# Substitutions in an antibody Fv against LEPBI_I0950

The target was the putative regulatory protein LEPBI_I0950 from Leptospiraceae.

Target sequence: MSSFPVLNVGFSNVVFVSKILTILLADSAGAKRLRTEAKSENRLIDATCGRKTRSVLVLESGHILLSAIRPESLSKRLETGDNHIGEGEEESED

Starting Fv, with heavy (HC) and light (LC) chains each numbered sequentially: VH: EVQLLESGGGLVRPGGSLRLSCAASEFTFSDYIMVWVRQAPGKGLEWVSAINDEDDFTYYADSVKSRFTISRDNSKNTLYLQMNSLRAEDTAVYYCARSSDDSDSMGSLWGRGTLVTVSS VL: QSVLTQPPSVSAAPGQKVAVSCSGSSSNIGRTYVSWYQQLPGTAPKLLIYDNNKRPSGIPDRFSGSKSGTSATLGITGLQTGDEADYYCGTWDSSGSVDVFGGGTRLTVL

Folding the sequences together gives this model.
């Protein structure tokens, strides 16, 4: 099982893999509650570059990171190690 | 079917203000990033501003920063653009556009636009 | 004046094909997805291509998109007189943290 120190969360933004607690679908009720709470406490990080939020990443610090990359694509990057760093941004997964 | 309809355009003097509205119908407005794009007469498209679905981030072109404010009221299915300190170069048709659930585009659905003329 | 450069005009006869180029940089096309828009005279823009090469429902397959390095291309085959329009590329530009359009390309079908 391969491990990388960083995960590409879209548009050349990265997060340290060891600091990620969970990755949620942005549309879930739990993810929406976390976004609202984090916003009110200035713990929200925008990595979407103006695109639709598709994932909510809960970080060890309590920050909530918003990504335009779908959770299944982020999971695939983590699982396979294909992180797309330095290769340009790939298309959204179907 | 689904529609976006802009209003609030008109003639205004330099230094004046206008508030544009965009009414959304027949889709779940709160699910979408909303965008303003403008086009000066005889010119190309210019992206102006965007606001995300949960109203937690806003984005502005440098040409309008500090003068324009994008906002939304999800309970009324309405997008707004407050335009202050208007200049002649702000004269344009202003389009409201919606992102799509299944695309990373600026606008999968567009309104017909509303004309803003800034002139003495 | 746009960070995305398009030729001002292209032309071809009915039934032929054309390519419309869009040149950018590593801060935009080289990093993010490209979309293409058609604007028929007197109308609002319409999305033709998203995510570099995908077509929305209702867009015929004679419209295609591709991206290589810092450049993108809109391809149109089987040209029809109804294709006469302005075409714009669009993408996110990381240097300005904004979306940008190219300057537009007027297609004339002769």

All structures and binding effects described here were predicted by computation, not measured in a laboratory.

## HC S100→L

Mutant HC S100→L, assessed against the target, showed essentially no change in predicted affinity. Neither serine nor leucine at this CDR-H3 position made a lasting target contact, so the added hydrophobic surface probably found no partner. The starting design remained the running best.

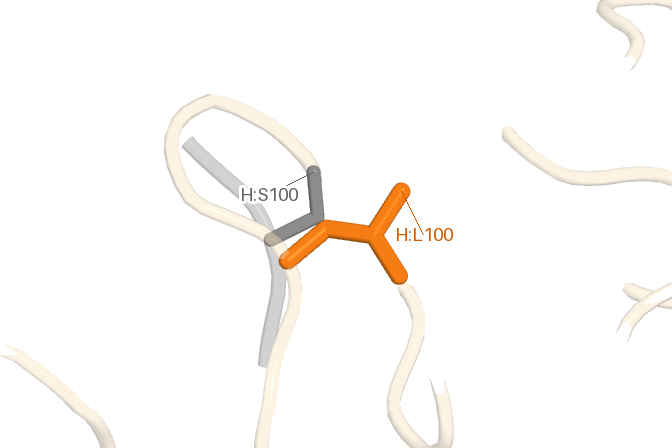
HC S100→L, with the old side chain gray and the new one orange; target residues, blue in other close-ups, are too distant to appear. Throughout, dashed lines are the polar contacts of just the one model drawn; a bond that most other predictions lack is treated as absent in the text.

## HC D101→E

With HC D101→E, modelled binding stayed about where it was. The CDR-H3 aspartate had only grazed target K52, whereas the longer glutamate formed a backbone hydrogen bond with it. That bond brought no evident advantage, and aspartate was kept.

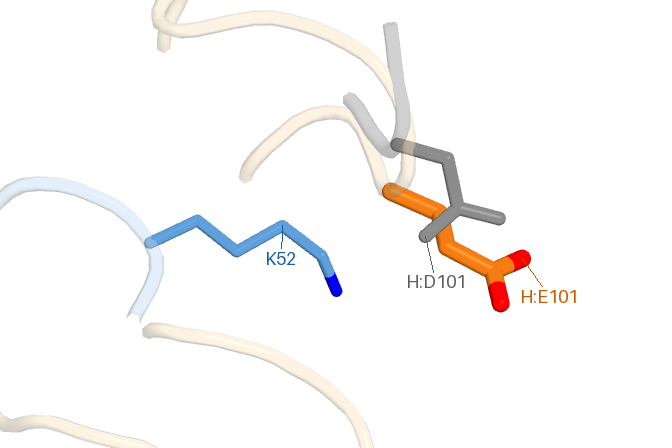
HC D101→E beside target K52.

## HC D53→N

Judged by the prediction, HC D53→N made little difference to binding. Neutralizing this CDR-H2 residue removed its salt bridge to target R35, and HC D56 also let go of target R35 and L44. New contacts may have compensated: HC E54 paired with target R35, while LC N52 and K67 reached target E90. The substitution was not retained.

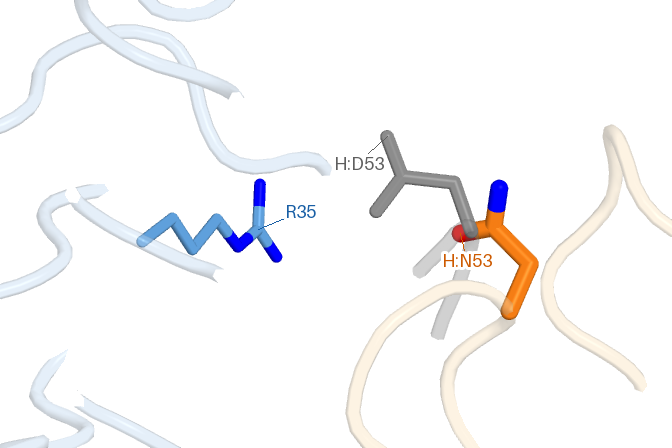
HC D53→N beside target R35.

## HC Y59→Q

Mutant HC Y59→Q showed a large loss in predicted affinity. The CDR-H2 tyrosine had hydrogen-bonded to target D46 and rested against target G50; the mutant could not be placed reliably. Glutamine can also form hydrogen bonds, but probably could not replace a rigid ring that both covered the glycine and positioned a hydroxyl. Tyrosine stayed.

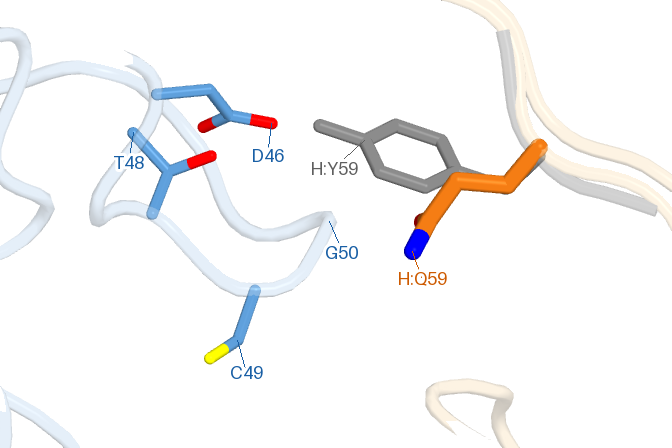
HC Y59→Q overlaid on the earlier pose, with target D46, T48, C49 and G50.

## HC F57→N

With HC F57→N, computed binding went down. In CDR-H2, phenylalanine had lain against target strand residues L44, D46 and L66, and no dependable binding arrangement emerged without it. A small polar amide presumably suited the leucines poorly. The running best was unchanged.

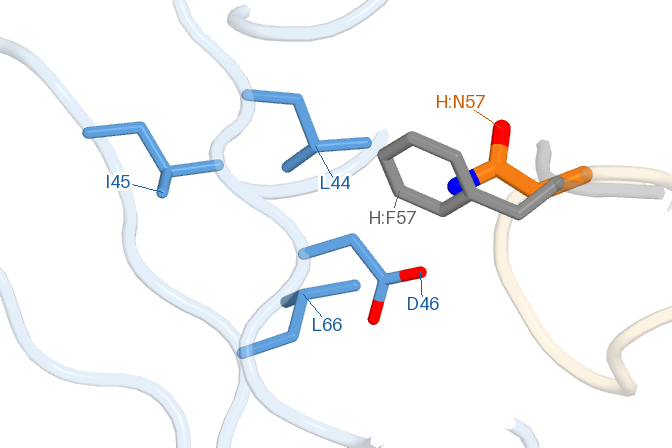
HC F57→N overlaid on the earlier pose, with target L44, I45, D46 and L66.

## HC F57→W

As modelled, HC F57→W was a loss for binding. Tryptophan preserved aromatic character, but the complex was too uncertain to show whether phenylalanine's contacts with target L44, D46 and L66 survived. Together with the asparagine mutant, this suggested that size and shape mattered as well as hydrophobicity. Phenylalanine was kept.

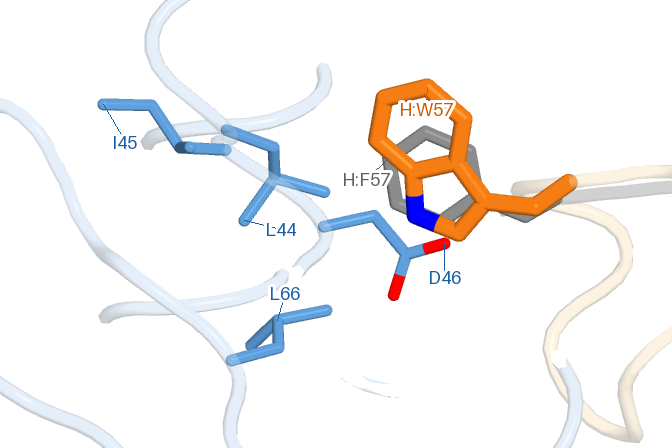
HC F57→W with target L44, I45, D46 and L66.

## HC E54→I

Mutant HC E54→I lost predicted affinity and was set aside. The CDR-H2 glutamate had leaned against target R35, and the mutant's contacts could not be established. A branched hydrocarbon was plausibly a poor match for a helical surface bearing target K32, R35 and K39.

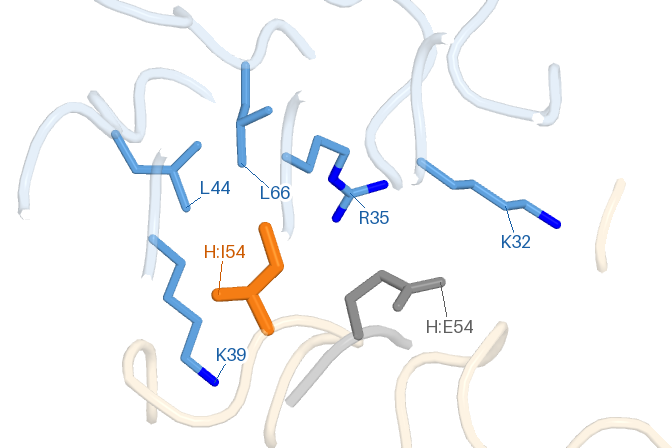
HC E54→I with target K32, R35, K39, L44 and L66.

## HC D56→G

With HC D56→G, expected binding fell. The aspartate had formed a salt bridge with target R35 and contacted target L44, whereas the glycine mutant gave no trustworthy complex. Removing the side chain may have both sacrificed these interactions and loosened CDR-H2. Aspartate remained.

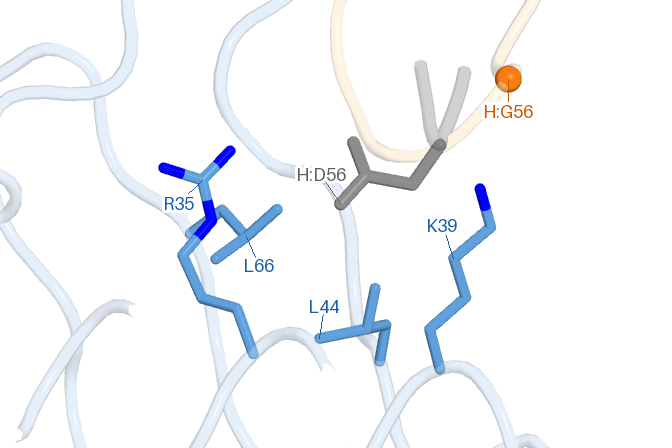
HC D56→G with target R35, K39, L44 and L66.

## HC S99→Q

By the calculation, HC S99→Q was a gain for binding. Serine at this CDR-H3 position had no persistent target contact, while the longer glutamine brushed the target loop at G50, R51 and K52.

The Fv also shifted. Target K52 gained a backbone hydrogen bond with HC D31 and a salt bridge with HC D53, and HC E54 paired with target K32. Meanwhile, HC D53 and D56 lost their bridges to target R35, and HC D56 left target L44. The benefit may therefore have come from repositioning as much as from glutamine's own contacts. This mutant became the running best.

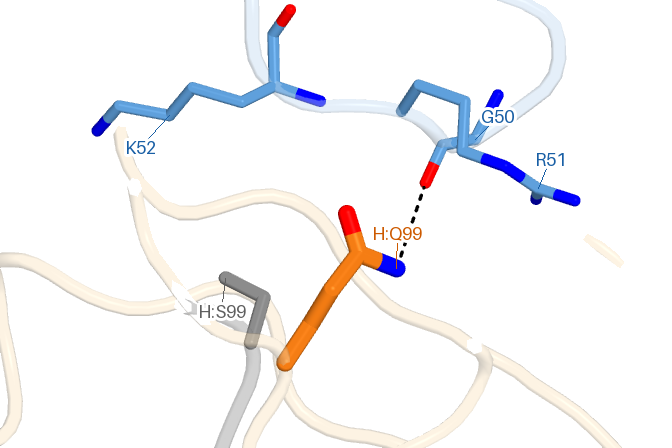
HC S99→Q with target G50, R51 and K52.

## HC N52→G

Mutant HC N52→G had lower predicted affinity than the new running best and was dropped. Neither residue engaged the target steadily, although nearby HC E54 lost its contact with target R35. The effect appeared indirect, perhaps because asparagine helped to shape CDR-H2.

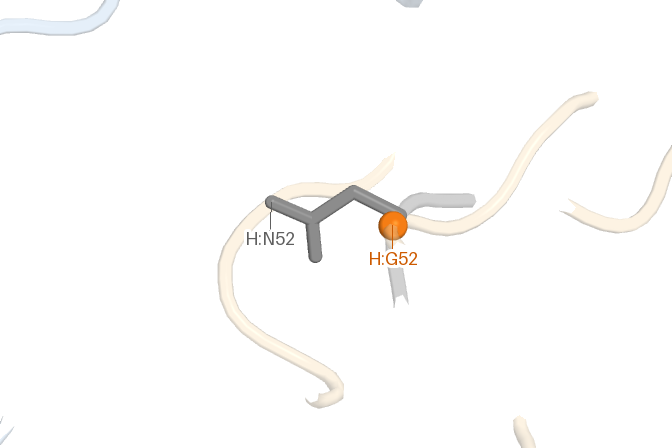
HC N52→G, with no target residue near enough to draw.

## HC D53→E

With HC D53→E, modelled binding went up. Aspartate had been paired with target K52. Glutamate instead settled against target R35 and T53, forming a salt bridge with the arginine and hydrogen bonds with the threonine's backbone and side chain. HC D56 took over contacts with target R35 and L44 from HC D55, and HC E54 exchanged its bridge to target K32 for a backbone hydrogen bond with target K39.

Asparagine, similar in length to aspartate, had changed little here in the starting design, so reach was probably the useful addition. The substitution joined HC Q99 in the running best.

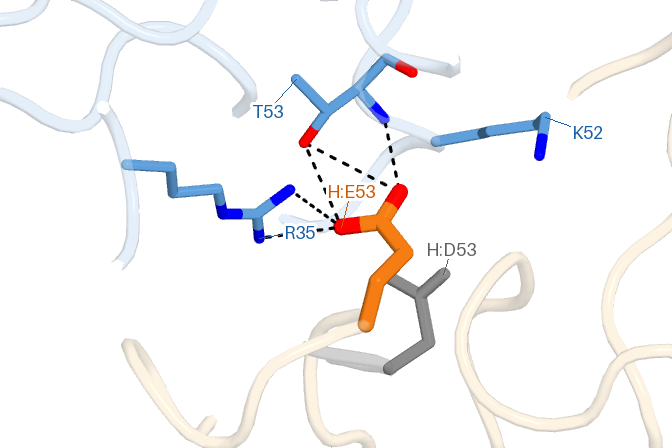
HC D53→E with target R35, K52 and T53.

## HC I33→V

Judged by the prediction, HC I33→V was a gain for binding. In CDR-H1, isoleucine had contacted target R51 and K52, whereas valine kept only the lysine contact. HC Q99 now lay against target R51, suggesting that trimming a methyl group had made room for it. Although HC E54 lost its hydrogen bond with target K39, the mutant became the running best.

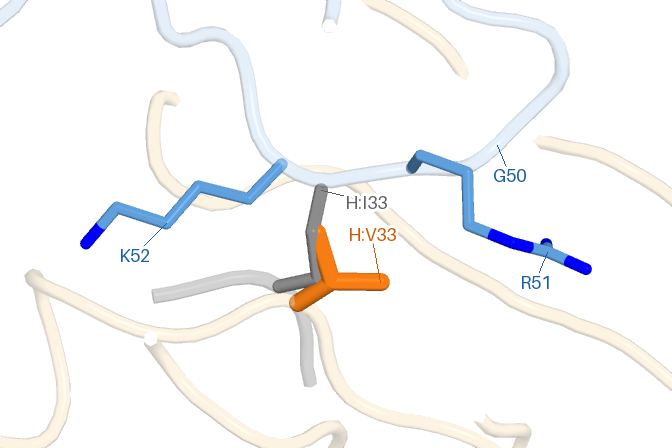
HC I33→V with target G50, R51 and K52.

## HC F57→T

Mutant HC F57→T suffered a large loss in predicted affinity. Where phenylalanine had covered target L44, D46 and L66, threonine merely skimmed target K39 and D46. The Fv moved, breaking the HC E53 hydrogen bond to target T53 and the HC D56 contacts with target R35 and L44. New interactions of HC D55 with target K39 and HC D102 with target R70 evidently did not compensate. Phenylalanine again seemed the best fit and was kept.

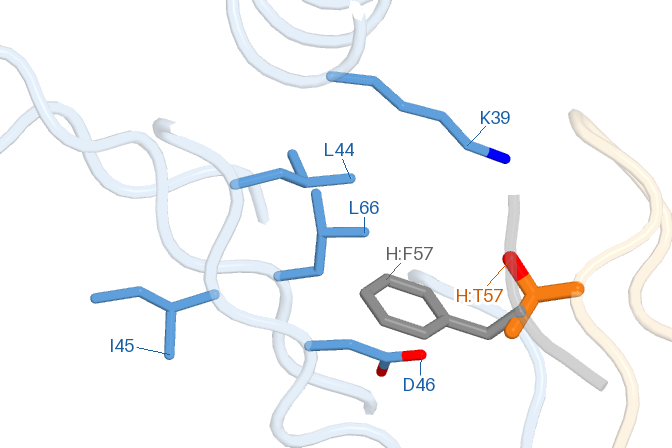
HC F57→T with target K39, L44, I45, D46 and L66.

## LC T32→N

With LC T32→N, computed binding held roughly steady. Both small polar residues in CDR-L1 made only glancing contact with target F11, E87 and G88. Elsewhere, target K52 lost a hydrogen bond from HC Q99 and a salt bridge with HC D101; the contacts did not explain why this cost so little. Threonine stayed.

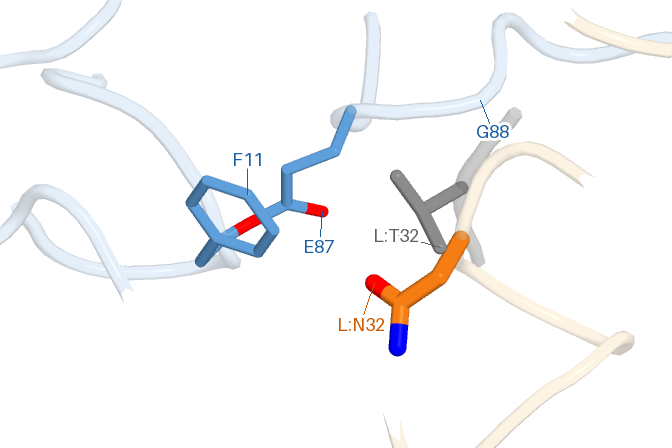
LC T32→N with target F11, E87 and G88.

## HC D56→P

As modelled, HC D56→P was a severe loss for binding. Proline gave up aspartate's contacts with target R35 and L44 and only grazed target K39. Hydrogen bonds from HC E53 to target T53 and HC D55 to target K39 also disappeared, despite new contacts elsewhere with target C49 and R54. Like glycine, proline removed the charge, and its ring may also have distorted the loop. It was not retained.

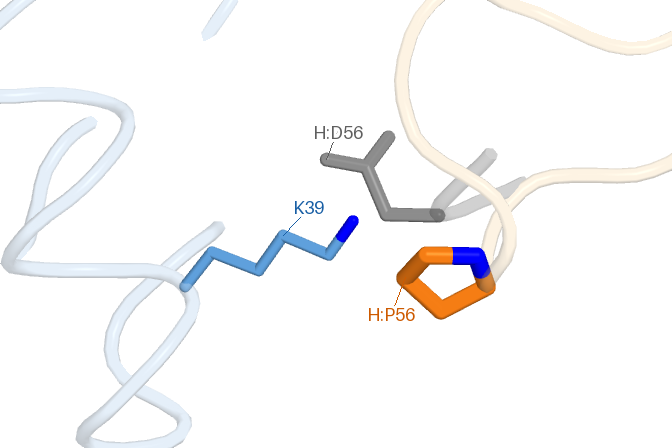
HC D56→P beside target K39, with the earlier binder overlaid on the new pose.

## HC N52→T

Mutant HC N52→T showed a loss in predicted affinity. In the running best, asparagine lightly touched target R35; threonine instead brushed target T48 and G50. HC E54 and D55 gained salt bridges to target R35, but HC D56 lost its contacts and HC E53 lost a hydrogen bond to target T53. As with glycine, this suggested that asparagine organized its neighbours, and it was kept.

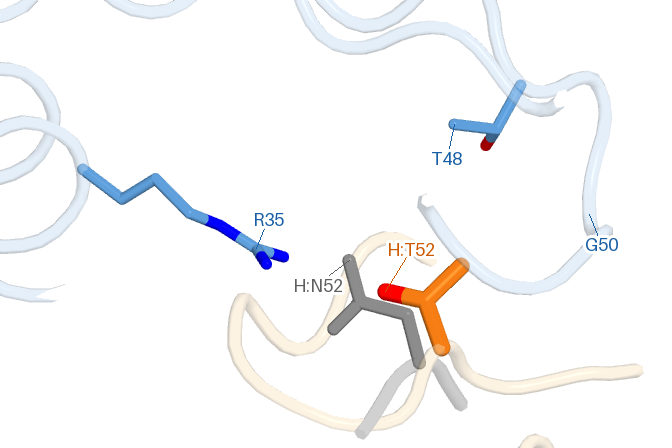
HC N52→T with target R35, T48 and G50.

## HC I33→V, D53→E and S99→Q together

The overall best design carried these three substitutions. It was predicted to bind far better than the starting Fv, with moderate confidence in the modelled interface.

Final sequences: VH: EVQLLESGGGLVRPGGSLRLSCAASEFTFSDYVMVWVRQAPGKGLEWVSAINEEDDFTYYADSVKSRFTISRDNSKNTLYLQMNSLRAEDTAVYYCARQSDDSDSMGSLWGRGTLVTVSS VL: QSVLTQPPSVSAAPGQKVAVSCSGSSSNIGRTYVSWYQQLPGTAPKLLIYDNNKRPSGIPDRFSGSKSGTSATLGITGLQTGDEADYYCGTWDSSGSVDVFGGGTRLTVL

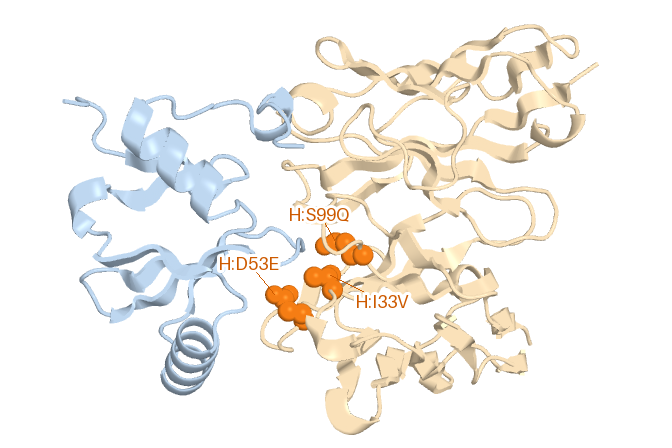
The final complex, with the target pale blue, the binder pale orange and the side chains from HC I33→V, D53→E and S99→Q as orange spheres.

## What the predictions favored

CDR-H2 carried much of the interface. The predictions favored phenylalanine at HC 57 against target L44 and L66, and tyrosine at HC 59 to cover target G50 and hydrogen-bond to target D46 and T48. Around target R35, they favored acidic residues at HC 53, 54 and 56, with glutamate at HC 53 long enough to reach target T53 as well.

At the target's G50–K52 loop, they favored a hydrogen-bonding glutamine at HC 99 alongside a compact valine at HC 33. HC D101 and LC D99 supplied negative charges for target K52 and R51, respectively, while LC W92 lay against target F11 and C49, although neither LC position was varied.

The substitutions to avoid, by these predictions, were smaller polar residues or tryptophan at HC 57, glutamine at HC 59, isoleucine at HC 54, and glycine or proline at HC 56. Asparagine was also favored over glycine or threonine at HC 52, even though it scarcely met the target.